The starting design is an antibody Fv set against a DUF1488 domain-containing protein from Rhizobiaceae. Every structure and binding outcome described here comes from computation, and none has been measured.

Target sequence: MPAIGAIWRAEIDAVEFHVDSGYRFVVHRNVFRTLRGSPAAGDICVAFAEAHGEAFLAAAQARIASDGSETTRAFHLNSRQVRRAMTGTSNRTAILREPGPR

Starting design: VH: QVQLVQSGAEVKKPGASVKVSCKASGYTFTSYDLNWMRQAPGQGLEWMGWIVPEFRLTKYADKFQGRVTFTLDTSISTAYMELSRLRSDDTAVYYCARGPNEDLDPRTYWGQGTLVTVSS VL: DVVMTQSPLSLPVTLGQPASISCRSSQSLQDENGDNDLHWYLQKPGQSPQLLIYKASTRASGVPDRFSGSGSGTDFTLKISRVEAEDVGVYYCMQDFESPHTFGQGTKLEIK

Co-folded model of the target and the binder:
């Protein structure tokens, strides 16, 4: 899966990424803390979001489907939304085929 | 009980490499990040980086980037730190440490340390 | 990099008296939930560091209640209400809010 383009926005203490047609998503540091249970410096938050890009994209697309409109194009994701998408993306065949990381 | 057991002391010449092992027991290896620190004689603690076993994500402190590699063997719950192109100021006690996981155990645990001496 | 500055660096204490160690960070360590990613370790002579206090104020399991941590943002304090002989060693504050994780210089506590 290609990178979702996650970046660290220090001024809001969060990861930001965009989904087709200009939907903006923000995921605060504390979401990553909750998902990982472990320290969540900004660089590891970005790395985590990219490593789970399918789940973050799926969670974002679910928000767009339920709440998106021409005038509602900015959202936050919480840990529950991401965790649900992570369990739904358990088909991780790319890990088994890659020569390094799982 | 949580335990991190490191490999024994090593004496190396400048220009060589060293590989320190850290065998974990008493917990689910992939549920916690591992950190590597060092402490030169009479000096404070210095963070070298971390590895996230679940996804094999690594982060190295800038001063070690290009000289250090963290690896894992999850089948035996063991982490490795390899430092190359050693110089005399790499003489230190090297530590592995399990980071906290607030959903499981918020405590940290440190290995006993591995003295690496770099001298001619 | 987040700079962690401890004071004092050397702390001779009379047995049974209180002790206090300051740690200041070059940026806030407080997250949106009000949690502070500031931790205190004790390294006793000849031993590995051991966790005393995490998230500024929470005692790790098994740590005596004479140890307490306080502070937020950039200014943190570790207090020992009555110093005992077993408290001798070097105390470090450490932050894991940003990479690289960084330690204070250490405070050597000795019985005078």
């Amino acid at each position: 899966m290609p990178a979702i383009g996650a970046i660290w926005r220090a001024e809001i203490d969060a990861v930001e990424f965009h989904v087709d047609s200009g939907y903006r998503f923000v995921v605060h540091r504390n979401v990553f803390r909750t998902l990982r249970g472990s320290p969540a410096a900004g660089d590891i938050c970005v790395a985590f979001a990219e490593a789970h890009g399918e789940a973050f994209l799926a969670a974002a697309q679910a928000r767009i489907a339920s709440d998106g409109s021409e005038t509602t194009r900015a959202f936050h994701l919480n840990s529950r939304q991401v965790r649900r998408a992570m369990t739904g993306t358990s088909n991780r065949t790319a890990i088994l085929r890659e020569p390094g990381p799982r | 009980q949580v335990q991190l057991v490191q490999s024994g002391a090593e004496v190396k010449k400048p220009g060589a490499s060293v590989k320190v092992s850290c065998k974990a027991s008493g917990y689910t290896f992939t549920s916690y990040d591992l950190n590597w620190m060092r402490q030169a004689p009479g000096q404070g603690l210095e963070w070298m980086g971390w590895i996230v076993p679940e996804f094999r994500l690594t982060k190295y402190a800038d001063k070690f980037q290009g000289r250090v590699t963290f690896t894992l063997d999850t089948s035996i719950s063991t982490a490795y730190m390899e430092l190359s192109r050693l110089r005399s100021d790499d003489t230190a006690v090297y530590y592995c440490a399990r980071g906290p996981n607030e959903d499981l155990d918020p405590r940290t645990y440190w290995g006993q340390g591995t003295l690496v001496t770099v001298s001619s | 990099d987040v700079v962690m500055t401890q004071s004092p660096l050397s702390l001779p204490v009379t047995l049974g008296q209180p002790a206090s160690i300051s740690c200041r960070s070059s940026q806030s360590l407080q997250d949106e939930n009000g949690d502070n990613d500031l931790h205190w370790y004790l390294q006793k002579p000849g031993q590995s560091p051991q966790l005393l206090i995490y998230k500024a104020s929470t005692r790790a399991s098994g740590v005596p209640d004479r140890f307490s941590g306080s502070g937020s943002g950039t200014d943190f304090t570790l207090k020992i209400s009555r110093v005992e002989a077993e408290d001798v060693g070097v105390y470090y504050c450490m932050q894991d809010f940003e990479s690289p994780h960084t330690f204070g210089q250490g405070t050597k506590l000795e019985i005078k």

Binder residues carry H: for the heavy chain or L: for the light chain, and target residues have no prefix. Numbering runs sequentially along each chain.

The Fv sits across two target helices and the loop between them. The light chain meets H28, R29, N30 and R33 and reaches over to D43. CDR-H3 follows the loop from G37 to P39, while H:D33 forms a salt bridge with R36. CDR-H2 lies against I44, A47, F48 and H52 on the second helix. Each candidate is compared with the incumbent, the best design so far.

The first candidate combines D to H at position H:33 with R to Y at H:56, and is predicted to bind more weakly. No reliable pose emerges. H:R56 has no steady target contact in the incumbent, so removing the aspartate that pairs with R36 is the likelier cause, though neither substitution is tested alone.

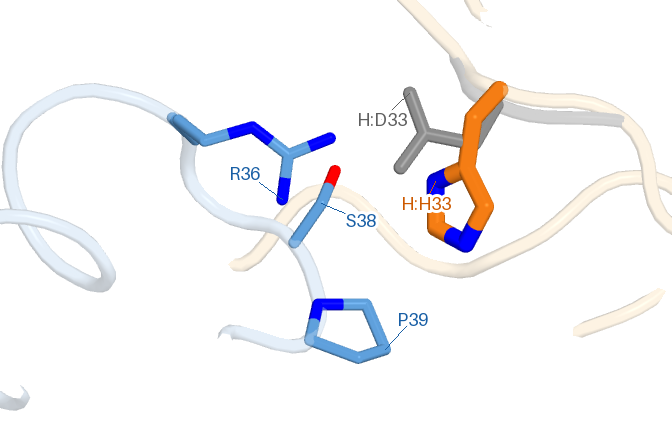
D to H at H:33, overlaid on the incumbent's pose near R36, S38 and P39, with the old side chain gray, the new one orange and target residues blue. Dashes in these pictures mark polar contacts in a single prediction; the text counts only contacts that most of the models share.

With F to L at position H:55, the Fv is predicted to bind far more tightly. The phenylalanine rests against F48 and H52, whereas leucine settles on A47 and F48, and neighboring H:E54 gains a salt bridge to R36. The smaller, branched side chain may fit this helix in a way that brings the glutamate within reach. This candidate becomes the incumbent.

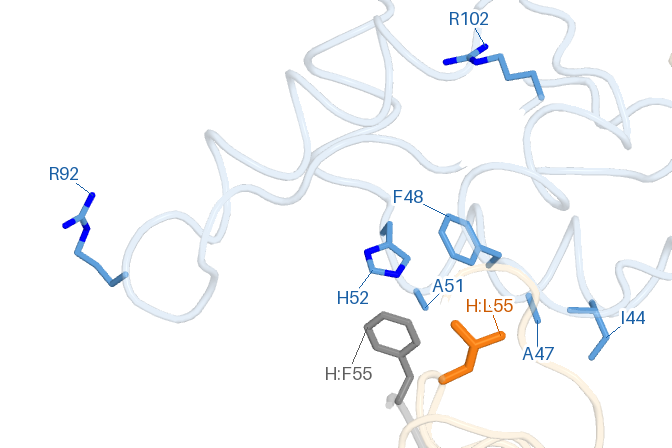
F to L at H:55, beside target A47, F48 and H52.

V to W at position H:52 is computed to be strongly unfavorable. Valine only grazes R36 and I44, and the tryptophan variant cannot be placed with confidence. Light contact need not mean spare room: the bulky indole probably does not fit.

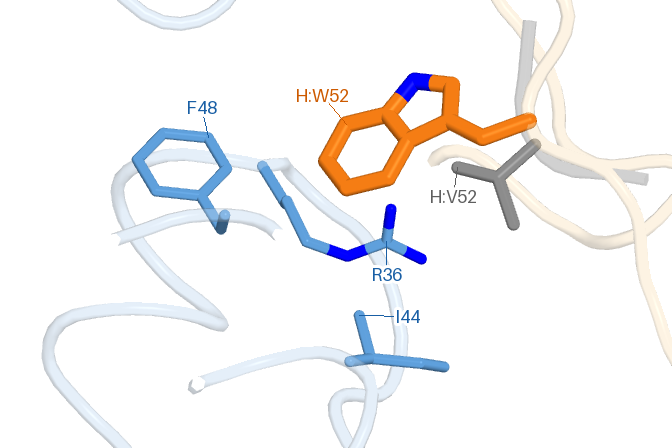
V to W at H:52, with target R36, I44 and F48.

Pairing N to D at position L:33 with D to E at L:96 leaves predicted binding about the same. Aspartate keeps the asparagine's hydrogen bond and packing with N30, and the lengthened L:96 still lies against P39. The incumbent's salt bridge from H:E102 to R33 disappears without an evident net cost. Neither substitution is kept.

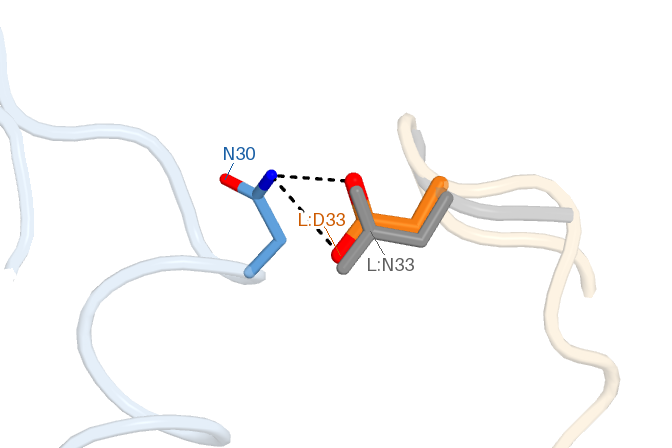
N to D at L:33, next to target N30.

A candidate carrying N to Q at position H:101 and E to S at H:102 is predicted to bind much worse. H:E102 offers a salt bridge to R33 and a backbone hydrogen bond with G37, while both new residues merely skim the target loop. The bond from H:P100 to S38 and the bridge from H:E54 to R36 also go, suggesting that the pair unsettles the fit of CDR-H3 and its surroundings.

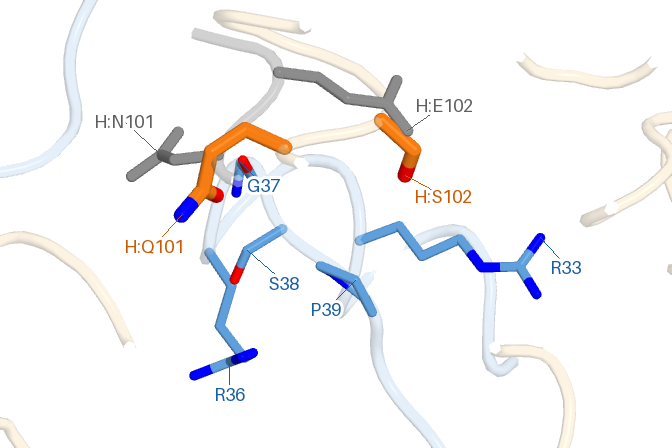
N to Q at H:101 and E to S at H:102, with target R33 and R36 through P39.

E to D at position H:54 is predicted to weaken binding. Glutamate forms a salt bridge with R36, but aspartate makes no lasting target contact. The charge is unchanged, so the loss of one methylene's reach is the likely explanation.

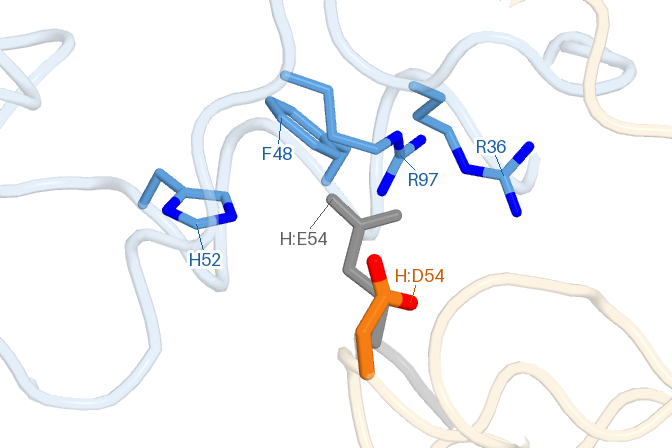
E to D at H:54, near target R36 and F48.

Together, L to F at position H:55, E to S at L:32 and N to D at L:33 are computed to be unfavorable. Phenylalanine returns to F48 and H52, and the salt bridges from H:E54 to R36 and H:E102 to R33 are lost. Serine gives up the glutamate's hydrogen bond to H28, while L:D33 still holds N30. The earlier single substitution at H:55 makes phenylalanine a reasonable suspect.

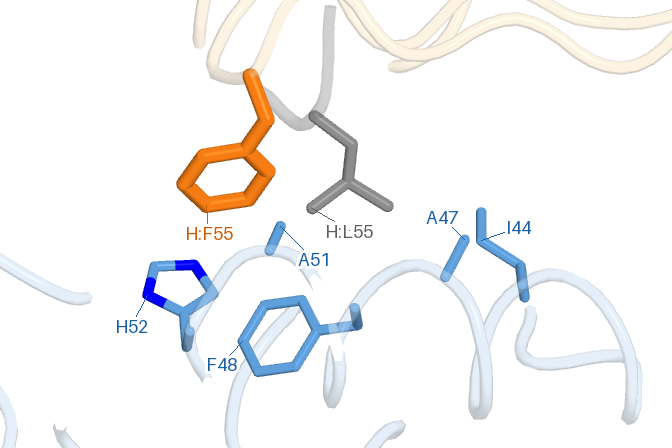
L to F at H:55, beside target A47, F48 and H52.

Combining L to M at position H:55 with S to K at L:99 gives a candidate predicted to bind far more weakly. It has no dependable pose to inspect. The pair replaces both the leucine on A47 and F48 and the serine that hydrogen bonds to D43, and either loss could matter.

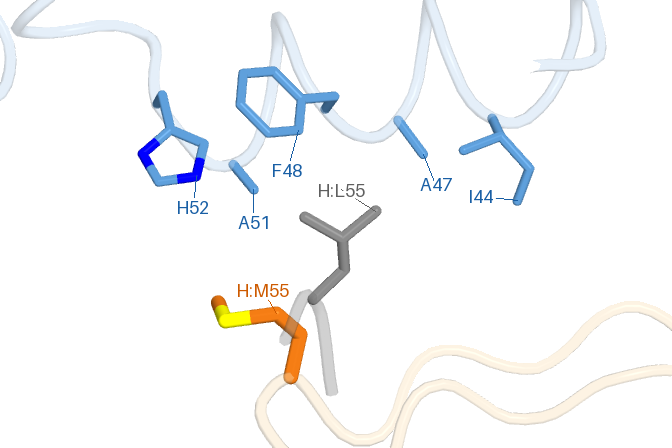
L to M at H:55, overlaid on the incumbent's pose near target A47 and F48.

V to E at position H:52 plus P to L at H:100 is computed to be highly unfavorable. In the incumbent, the valine lies near R36 and I44, and the proline rests on P39 while its backbone bonds to S38. Placing a charge beside nonpolar I44 could be costly, but the variant's pose is too uncertain to assign blame.

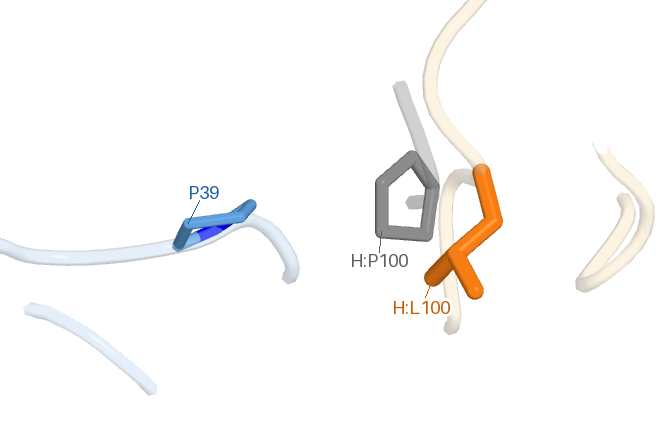
P to L at H:100, overlaid on the incumbent's pose by target P39.

With F to Y at position L:97 and S to E at L:99, predicted binding is much worse. H:F55's replacement remains in place, yet no convincing complex forms. L:F97 normally lies against R29 and bonds to it through the backbone, while L:S99 bonds to D43. A glutamate facing D43 might be repelled, although tyrosine's added hydroxyl could also contribute.

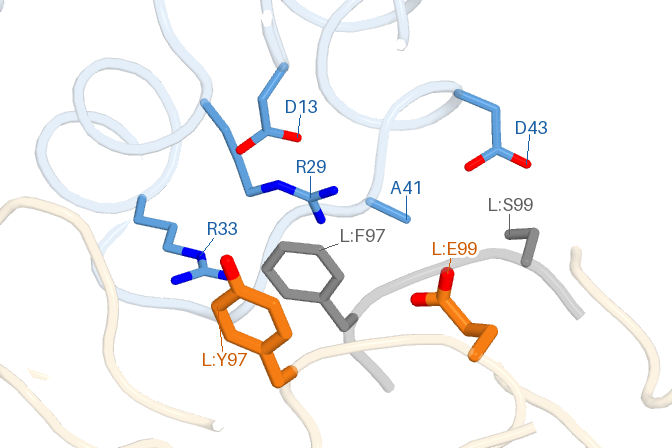
F to Y at L:97 and S to E at L:99, with target R29 and D43.

The candidate with P to L at position H:100 and E to S at L:32 is predicted to bind better. Leucine keeps the backbone bond to S38 but loses the packing on P39. Serine retains a hydrogen bond to H28 and adds a backbone bond to D13. Elsewhere, H:N101 bonds to the R36 backbone, L:D35 replaces H:E102 as a partner for R33, and L:K55 no longer sits close to that like-charged arginine, though L:N33 loses its bond to N30. Both substitutions have appeared in losing combinations, so context seems to matter. Both are carried forward.

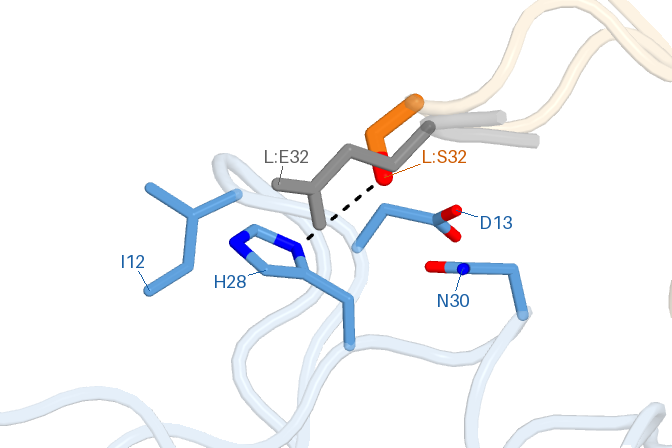
E to S at L:32, with the old binder overlaid on the new pose near target D13, H28 and N30.

K to H at position H:59 is predicted to make binding far weaker. The incumbent's lysine lies against D43 and forms a salt bridge with it. Histidine, shorter and mostly neutral, manages only a hydrogen bond, which suggests that D43 is best met by a positive charge.

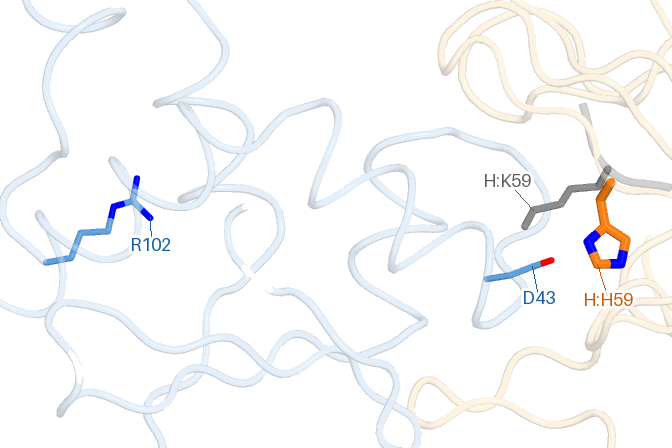
K to H at H:59, beside target D43.

A candidate joining E to M at position H:54, L to Y at H:55 and R to N at H:56 is predicted to bind far worse. Methionine loses the R36 salt bridge and only brushes R97. Tyrosine covers F48, A51 and H52 and hydrogen bonds to H52, while H:56 still makes no steady contact. The pose shifts, bringing H:L57 onto A47, and H:K59 loses its bridge to D43. The added packing apparently cannot repay two lost charge pairs.

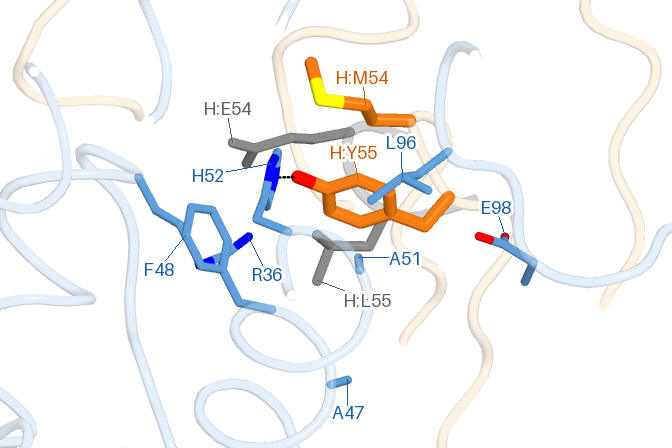
E to M at H:54 and L to Y at H:55, with target R36, F48, A51 and H52.

W to R at position H:50 with L to V at H:57 is computed to be favorable. Tryptophan lies on P39 and I44, whereas arginine keeps the I44 contact and takes over the D43 salt bridge from H:K59. Its long stem and charged tip plausibly suit these adjacent nonpolar and acidic residues. Valine sits against A47, which leucine only grazed. Meanwhile L:S32 trades its D13 bond for one to N30, and L:D35 releases R33. The two substitutions enter the incumbent together, their separate effects unknown.

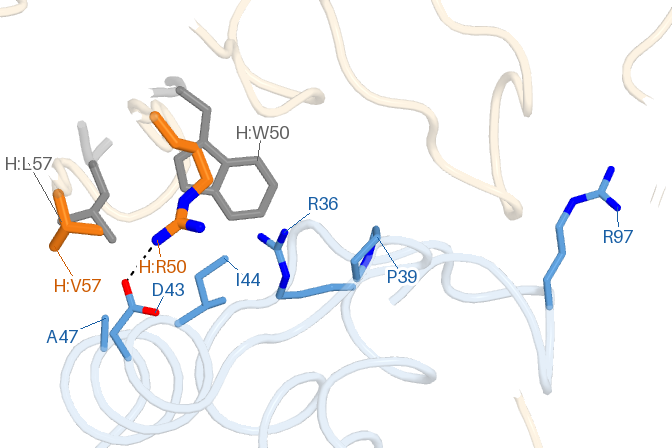
W to R at H:50 and L to V at H:57, with target P39, D43, I44 and A47.

Changing L to D at position H:55, N to S at H:101 and D to S at L:35 gives much weaker predicted binding. No trustworthy pose results. L:D35 hardly engages R33 in the incumbent, so likelier causes are putting a charge against A47 and F48, or removing the asparagine that bonds to the R36 backbone and rests on G37.

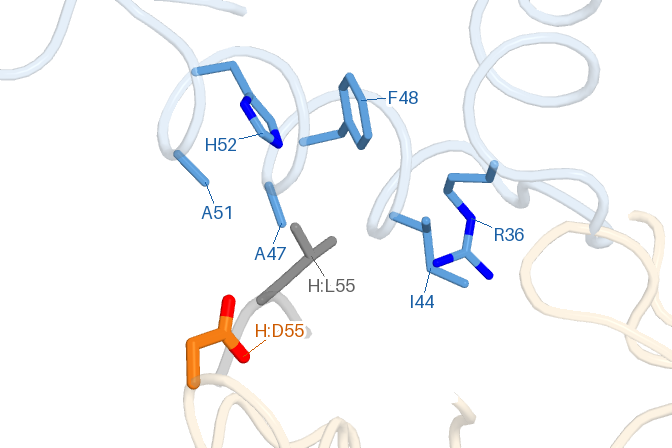
L to D at H:55, overlaid on the incumbent's pose near target A47 and F48.

L to I at position H:55 alongside D to Q at H:103 is computed to be roughly neutral. Isoleucine keeps A47 and F48 and adds A51. Glutamine bonds to the T34 backbone and lies against G37, where aspartate made only glancing contact. The extra contacts bring no clear predicted gain, and the incumbent stays.

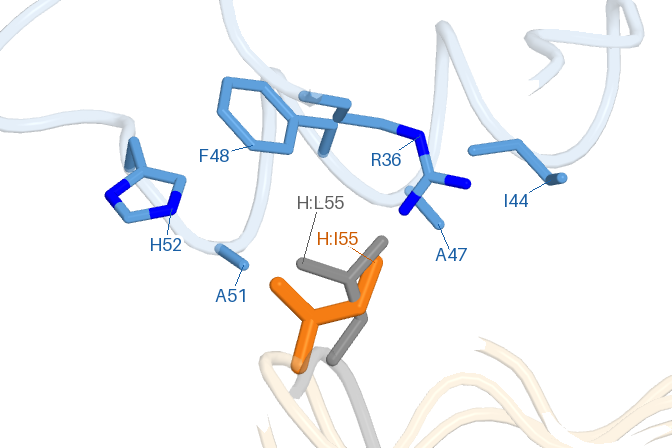
L to I at H:55, beside target A47, F48 and A51.

With L to P at position H:100, E to Q at L:98 and H to Y at L:101, the Fv is predicted to bind more tightly. Proline regains the packing on P39 and keeps the S38 bond. Glutamine gives up a salt bridge to R29 and just reaches A41, while tyrosine brushes P39, A41 and I44, where histidine had no steady contact. These mixed changes do not clearly explain the gain, and all three substitutions are kept.

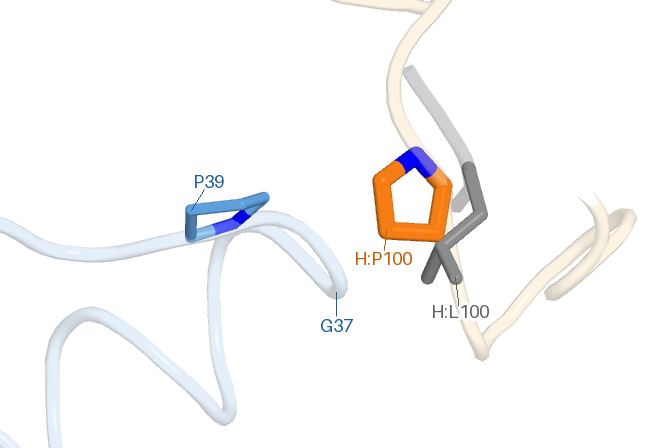
L to P at H:100, near target G37 and P39.

This candidate is the best of the series, with a confidently modelled interface, and is predicted to bind far better than the start. It differs from the start by H:R50, H:L55, H:V57, L:S32, L:Q98 and L:Y101.

Final design: VH: QVQLVQSGAEVKKPGASVKVSCKASGYTFTSYDLNWMRQAPGQGLEWMGRIVPELRVTKYADKFQGRVTFTLDTSISTAYMELSRLRSDDTAVYYCARGPNEDLDPRTYWGQGTLVTVSS VL: DVVMTQSPLSLPVTLGQPASISCRSSQSLQDSNGDNDLHWYLQKPGQSPQLLIYKASTRASGVPDRFSGSGSGTDFTLKISRVEAEDVGVYYCMQDFQSPYTFGQGTKLEIK

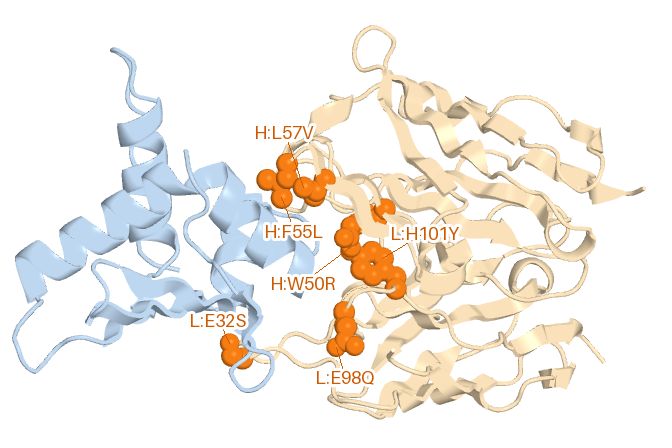
The final complex, with the target pale blue, the binder pale orange and side chains that differ from the start as orange spheres.

For this target, the predictions favor modest aliphatic side chains against I44, A47 and F48: valine at H:52 and H:57, and leucine or perhaps isoleucine at H:55. Around that patch they favor complementary charges with enough reach. H:D33 and H:E54 meet R36, L:D37 meets R33, and D43 takes a positive partner from H:R50 or H:K59, plus a hydrogen bond from small L:S99. H:100 to H:102 hold the R36 to P39 stretch through hydrogen bonds involving the backbone, while L:F97 covers R29 and small polar residues at L:32 and L:33 engage N30.

The predictions argue against tryptophan at H:52, phenylalanine at H:55, a shortened acid at H:54, and removing the positive charge that faces D43. With less certainty, since these substitutions come in combinations, they also disfavor charges at H:52, H:55 or L:99 and replacing H:D33, H:N101 or H:E102.